User: The target is UPF0146 protein AArcS_2384, from Halobacteria.

Target sequence: MPHTDSAAIADRLARFDRVVEVGVGRRPDVAGALADRGVTVTATDITPREGPENVEFVLDDITDPTPEVYADADAIYALDLPPELHRPTAGVAREHDAVFVFTTLGGDPPAIPVERETLPTETLYWAREGPS

Starting minibinder sequence: DYISDDLRDDMEEFARDNGLDFLFDYLIDNYGRRPTWREFADFFDDLSDEILYDIERFFRRFGRRDRRLMSFYRMFYWQYGRF

The predicted pose of the binder on its target:
Amino acid sequence: MPHTDSAAIADRLARFDRVVEVGVGRRPDVAGALADRGVTVTATDITPREGPENVEFVLDDITDPTPEVYADADAIYALDLPPELHRPTAGVAREHDAVFVFTTLGGDPPAIPVERETLPTETLYWAREGPS
Amino acid sequence: DYISDDLRDDMEEFARDNGLDFLFDYLIDNYGRRPTWREFADFFDDLSDEILYDIERFFRRFGRRDRRLMSFYRMFYWQYGRF
């Protein structure tokens, strides 16, 4: 059952009060599920996107971030994140003291230190905190 | 890095047969250069869901046969992956 992991990912992220999704694309399923659970969700992309009424959308490029988007985020997450964006996104999360969580496409290895959590069809990567 | 002749020929044939010559031309023209995420997104702007589906089929078939094509596949999938 491809795409059943949206609920599992939402279950793991629902402990946070405020989250930001980077690169929501055409798949707002996790964001919607989190918002339905009462999480404050902001979804970002470099292209305008339509999405659930209970999810705020902000046009933003993670490689040239608008700090206000991330300022109060407890966690930043990204799905199928390309490897070249692992370090830049981790940098934004570190600057804002946010937890960083992501998945990758087709078994791509993470480019940053992570802890792994196995889901039914994919791996959820939890970025490790760097030196303080 | 240059794309192999065999892969190029296979891609061109598939593109011609599926109305994707524009994609083939784009990928060949940009093979040696990395577009920014904005440049890449602009190329695919306003394409119909049917065309985006056919592009995903193209990348599923060829994207893993070459490191540079795989990079384009990752960029496409992140923004338009759906299935």

All structures and effects on binding here come from computation, not experiment.

Is the Arg38Lys variant expected to keep, gain or lose binding to the target?

Reply: Likely to keep it. Arg38, in the binder's third helix, forms a salt bridge with target Asp61, whereas lysine only grazes Asp61 and Ile46. That bridge seems to contribute little. The starting design remains the incumbent, the best so far.

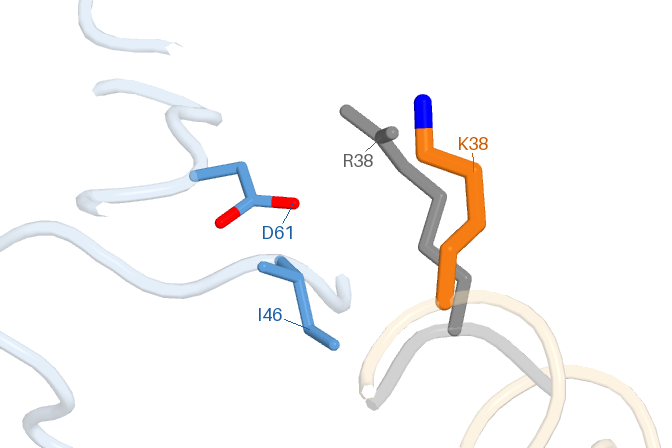
Arg38Lys, with the old side chain in gray, the new one in orange, and target Ile46 and Asp61 in blue. The close-ups each come from a single predicted structure, whose polar contacts are dashed; only those that persist from model to model count as bonds in the text.

User: Should the Trp78Ile variant bind worse than the incumbent?

Reply: Yes, it is predicted to bind worse. Trp78, in the binder's fifth helix, rests against target Val22, Gly23, Asp80, Leu81, Pro82 and Leu85 and hydrogen-bonds to the backbone of Leu79. The isoleucine variant cannot be placed reliably, perhaps because a short, branched side chain cannot fill this pocket.

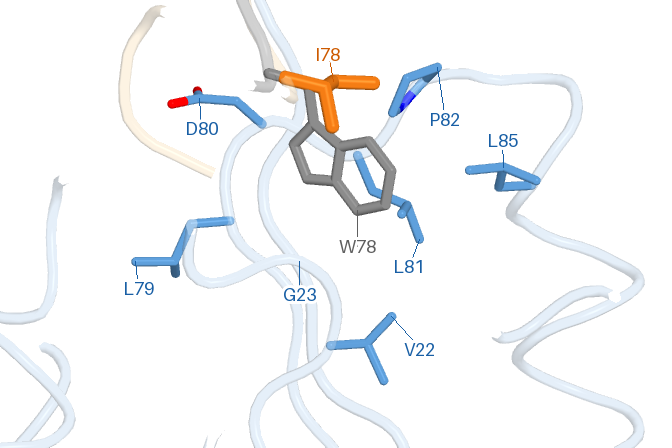
Trp78Ile laid onto the earlier pose, near target Val22, Leu79, Pro82 and Leu85.

User: Relative to the incumbent, would Trp37Arg be expected to raise or lower binding?

Reply: Raise it greatly, most likely, making this the new incumbent. In the third helix, tryptophan lies against target Pro82, Glu84 and Leu85. Arginine instead forms salt bridges with target Asp45 and Asp61 and touches Ile46, suggesting that positive charge suits this acidic patch. The binder's own Asp45 also gains polar contacts with target Thr47 and Arg49.

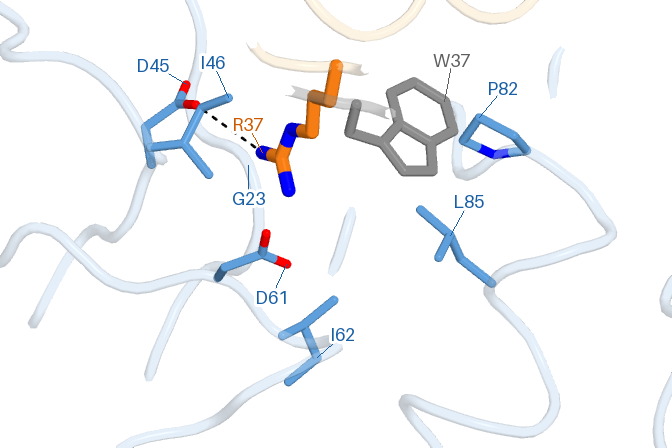
Trp37Arg with target Asp45, Ile46, Asp61, Pro82 and Leu85.

User: Is Trp78Phe expected to keep, gain or lose binding?

Reply: Likely to gain binding, and it is carried forward. Phenylalanine retains the pocket contacts except target Val22, and its backbone hydrogen-bonds to target Arg27. Binder Arg37 also shifts, leaving target Asp45 for Thr63 while holding Asp61. The smaller ring may let the binder settle more comfortably.

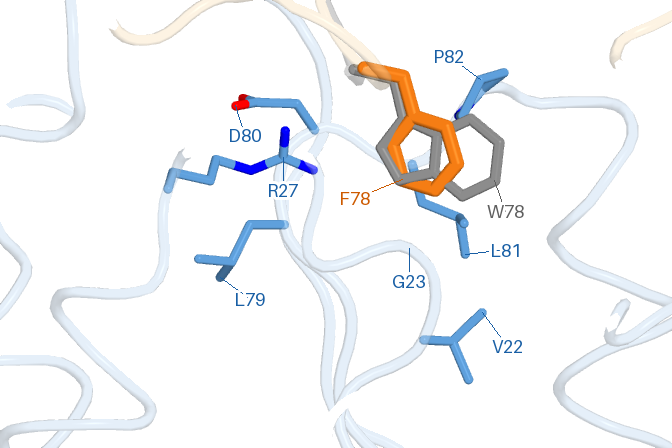
Trp78Phe with target Val22, Gly23, Arg27, Leu81 and Pro82.

User: Should Arg74Pro bind worse than the incumbent?

Reply: Yes, far worse in the prediction. Arg74, in the binder's fifth helix, touches target Pro83 and forms a salt bridge with Asp108. With proline, no dependable pose emerges. Proline lacks the backbone hydrogen a helix needs, so it may distort the segment carrying binder Phe78.

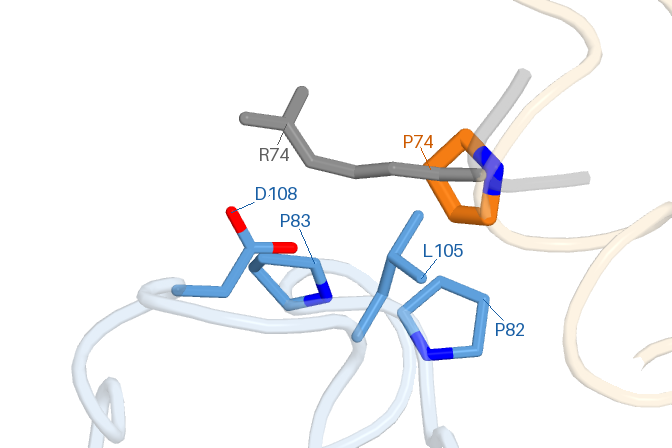
Arg74Pro laid onto the earlier pose, near target Pro83, Leu105 and Asp108.

User: Would Arg37Trp be expected to raise or lower binding?

Reply: Lower it, most likely. Arginine's salt bridge to target Asp61 and hydrogen bond to Thr63 give way to tryptophan packing against Gly23, Ile46, Asp61, Ile62 and Leu85. Broader packing apparently cannot make up for the lost charge pairing.

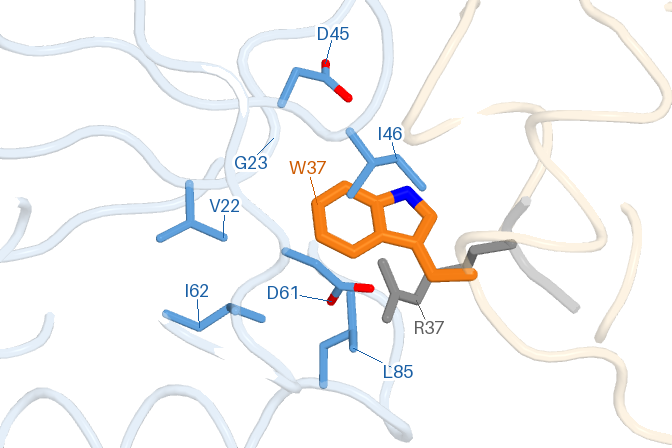
Arg37Trp with target Gly23, Ile46, Asp61, Ile62 and Leu85.

User: Is Phe78Arg expected to keep, gain or lose binding?

Reply: Likely to lose a great deal. Phenylalanine nestles against target Leu81, Pro82 and Leu85, while the arginine variant has no trustworthy placement. Burying a charge among these nonpolar residues is probably costly, even with target Asp80 nearby.

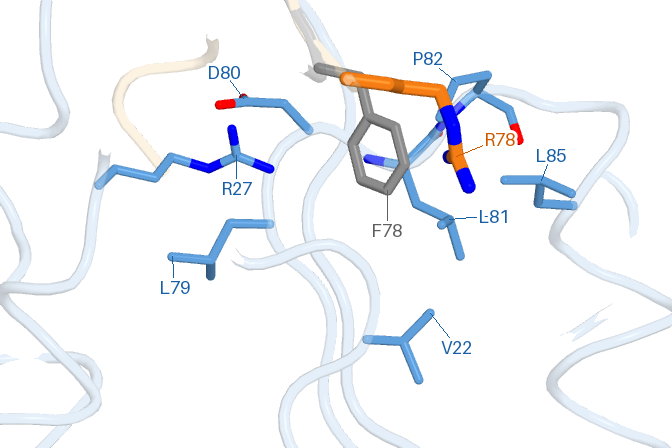
Phe78Arg laid onto the earlier pose, near target Asp80, Leu81, Pro82 and Leu85.

User: Should Arg60Asn bind worse than the incumbent?

Reply: No, it should bind about the same, and the incumbent stays. Arg60, in the binder's fourth helix, leans on target Met1, which asparagine scarcely reaches, so that contact looks dispensable. Binder Arg37 switches from target Asp61 to Asp45, keeping an acidic partner.

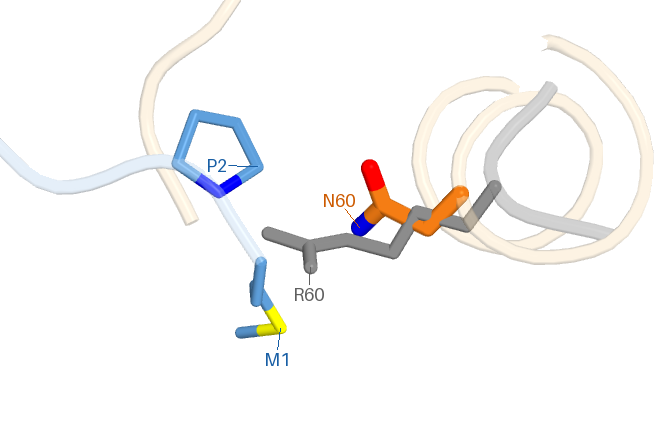
Arg60Asn with target Met1 and Pro2.

User: Is Phe78Gln expected to keep, gain or lose binding?

Reply: Likely to lose binding by a wide margin. No convincing pose is found once the ring that meets target Gly23, Leu81 and Pro82 is gone. Glutamine is neutral but polar, which suggests that avoiding charge is not enough to satisfy this pocket.

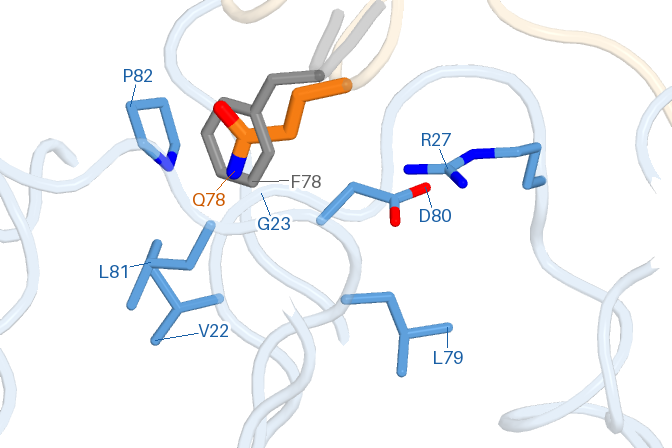
Phe78Gln with target Gly23, Asp80, Leu81 and Pro82.

User: Relative to the incumbent, would Arg74Tyr raise or lower predicted binding?

Reply: Lower it sharply, most likely. Tyrosine trades the salt bridge with target Asp108 for a hydrogen bond and adds packing against Pro82 and Leu105, while binder Arg64 takes up a bridge to Asp108. These contacts look reasonable and do not explain the drop.

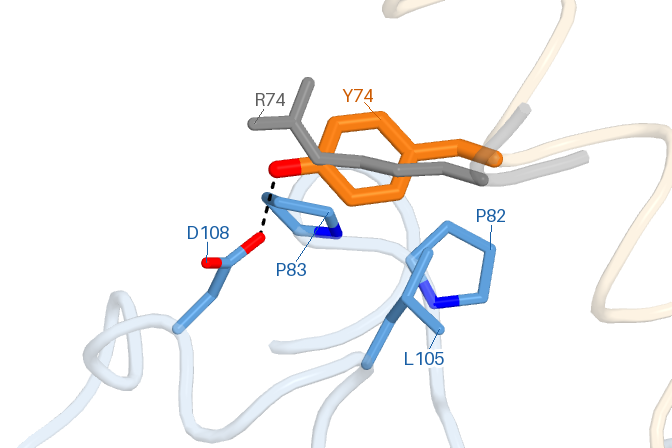
Arg74Tyr with target Pro82, Pro83, Leu105 and Asp108.

User: Should Tyr77Leu bind worse than the incumbent?

Reply: Yes, it is expected to bind much worse. Tyr77, in the binder's fifth helix, lies against target Asp80 and Leu105, but leucine reaches only Leu105. Binder Tyr73 and Arg74 also lose packing. A flat ring may be needed to span both target residues.

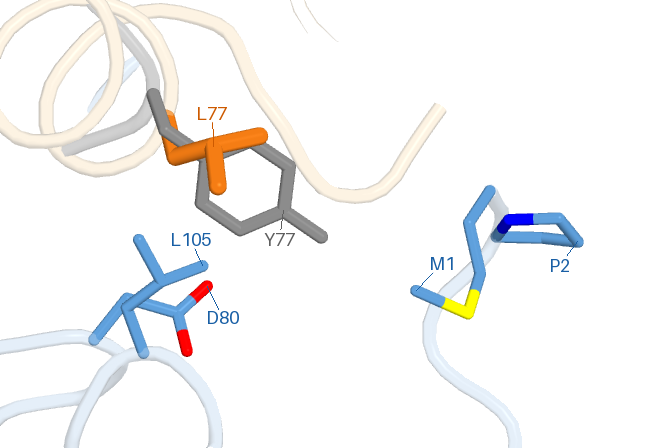
Tyr77Leu with target Asp80 and Leu105.

User: Is Phe78Lys expected to keep, gain or lose binding?

Reply: Likely to lose heavily. The variant has no reliable pose from which to read contacts. A flexible, charged chain is presumably a poor substitute for a ring against target Leu81, Pro82 and Leu85.

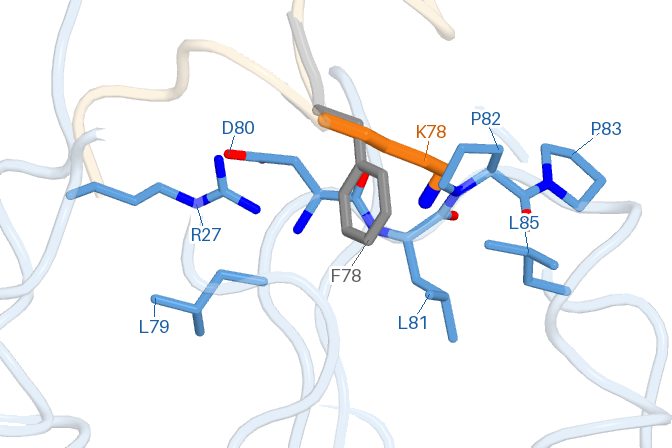
Phe78Lys laid onto the earlier pose, near target Asp80, Leu81, Pro82 and Leu85.

User: Would Arg37Leu be expected to raise or lower binding?

Reply: Lower it greatly, most likely. Leucine touches target Ile46 and Leu85 but cannot reproduce arginine's bonds to Asp61 and Thr63. Together with the tryptophan rounds, this suggests that nonpolar contact alone serves the position poorly.

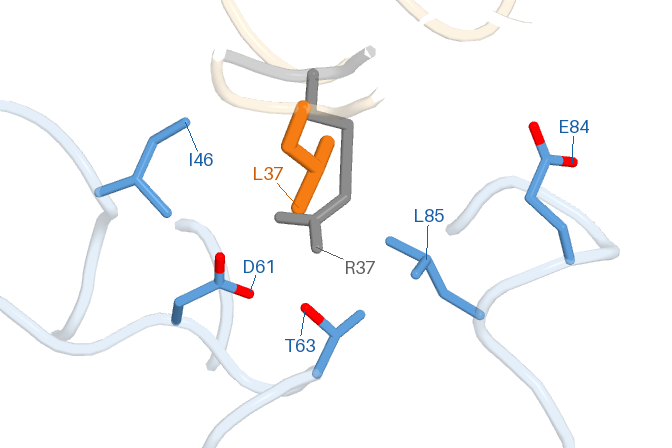
Arg37Leu with target Ile46, Asp61, Thr63 and Leu85.

User: Should Tyr77His bind worse than the incumbent?

Reply: No, it should bind better, and it becomes the incumbent. Histidine preserves the packing against target Asp80 and Leu105 and adds a hydrogen bond to Asp80. The backbones of binder His77 and Gly81 also gain hydrogen bonds to target Arg27. A compact, polar ring seems well matched to this partly charged surface.

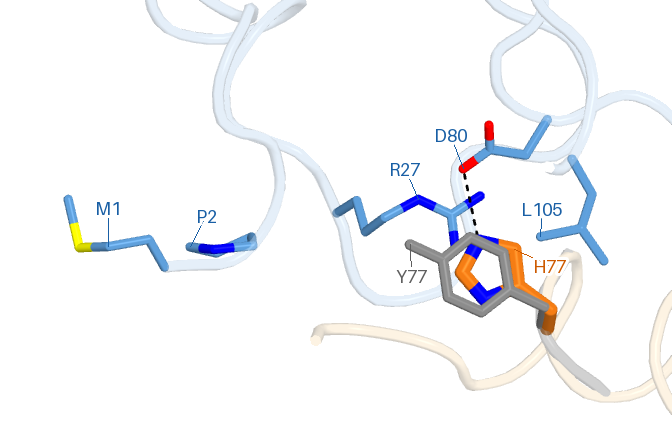
Tyr77His with target Arg27, Asp80 and Leu105.

User: Is Arg34Leu expected to keep, gain or lose binding?

Reply: Likely to keep it, so the incumbent stands. Arg34, in a binder loop, forms a salt bridge with target Glu84, while leucine makes no lasting contact. The backbone bond from binder Phe78 to target Arg27 also disappears. Neither interaction appears essential in this design.

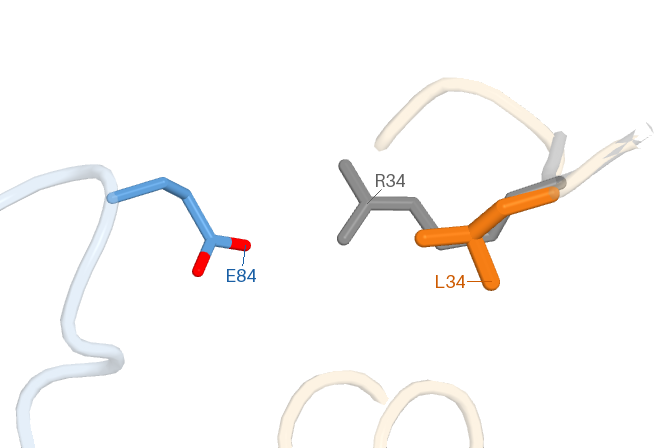
Arg34Leu with target Glu84.

User: Is Arg74Gly expected to bind worse than the incumbent?

Reply: No, it should bind about the same, and it is not carried forward. Glycine gives up the contacts with target Pro83 and Asp108 and only brushes Pro82 and Leu105, while binder Met75 gains packing against Pro82. Although the incumbent now contains His77, this suggests that proline and tyrosine fare badly for reasons other than losing arginine's salt bridge.

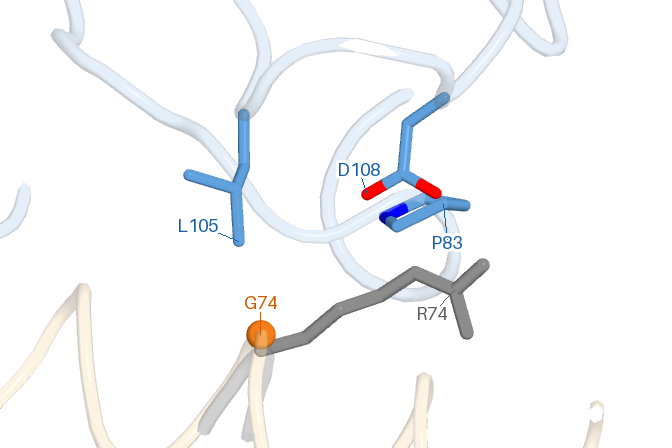
Arg74Gly with target Pro83, Leu105 and Asp108.

User: Relative to the incumbent, would Arg57Glu be expected to raise or lower binding?

Reply: Neither; it would likely leave binding unchanged, and the incumbent stays. Neither side chain at this position in the fourth helix holds a contact with the target, which probably explains why reversing the charge matters so little.

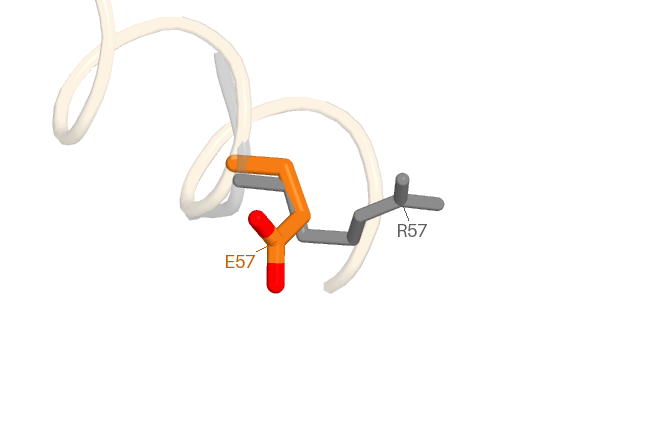
Arg57Glu, with no target residue close enough to be drawn.

User: Which design comes out best overall?

Reply: The one carrying Trp37Arg + Tyr77His + Trp78Phe. It is predicted to bind far better than the starting design, and its interface is modelled with confidence.

Final sequence: DYISDDLRDDMEEFARDNGLDFLFDYLIDNYGRRPTRREFADFFDDLSDEILYDIERFFRRFGRRDRRLMSFYRMFHFQYGRF

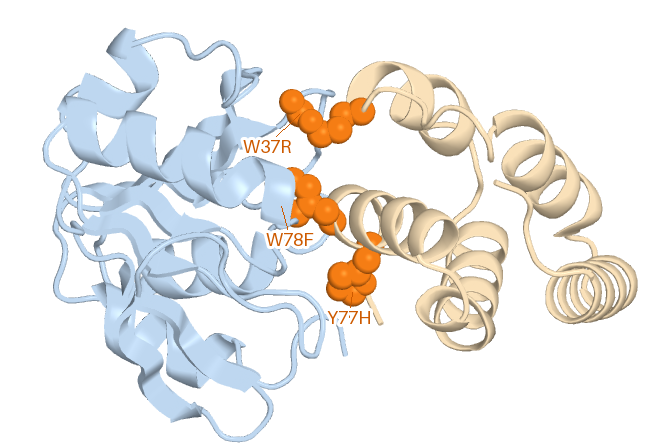
The whole final complex, with the target in pale blue, the binder in pale orange and the side chains that differ from the start as orange spheres.

User: What does this target want from a binder?

Reply: The predictions favor an interface built on binder positions 37, 77 and 78. At 78, they favor a nonpolar aromatic ring against target Gly23, Leu81, Pro82 and Leu85, with phenylalanine ahead of tryptophan. At 37, they favor arginine, which can pair with target Asp61 or Asp45. At 77, they favor histidine, a ring that both touches target Leu105 and hydrogen-bonds to Asp80. Backbone hydrogen bonds from binder residues 77 to 81 to target Arg26, Arg27 and Arg49 accompany these side chains.

The replacements to avoid, on the same predictions, are isoleucine and especially glutamine, lysine or arginine at 78, tryptophan or leucine at 37, leucine at 77, and proline or tyrosine at 74. Those tried at 57 and 60 make little difference, and the salt bridges from 34, 38 and 74 can each be lost with little predicted cost, so a salt bridge in a model does not by itself show that a residue matters.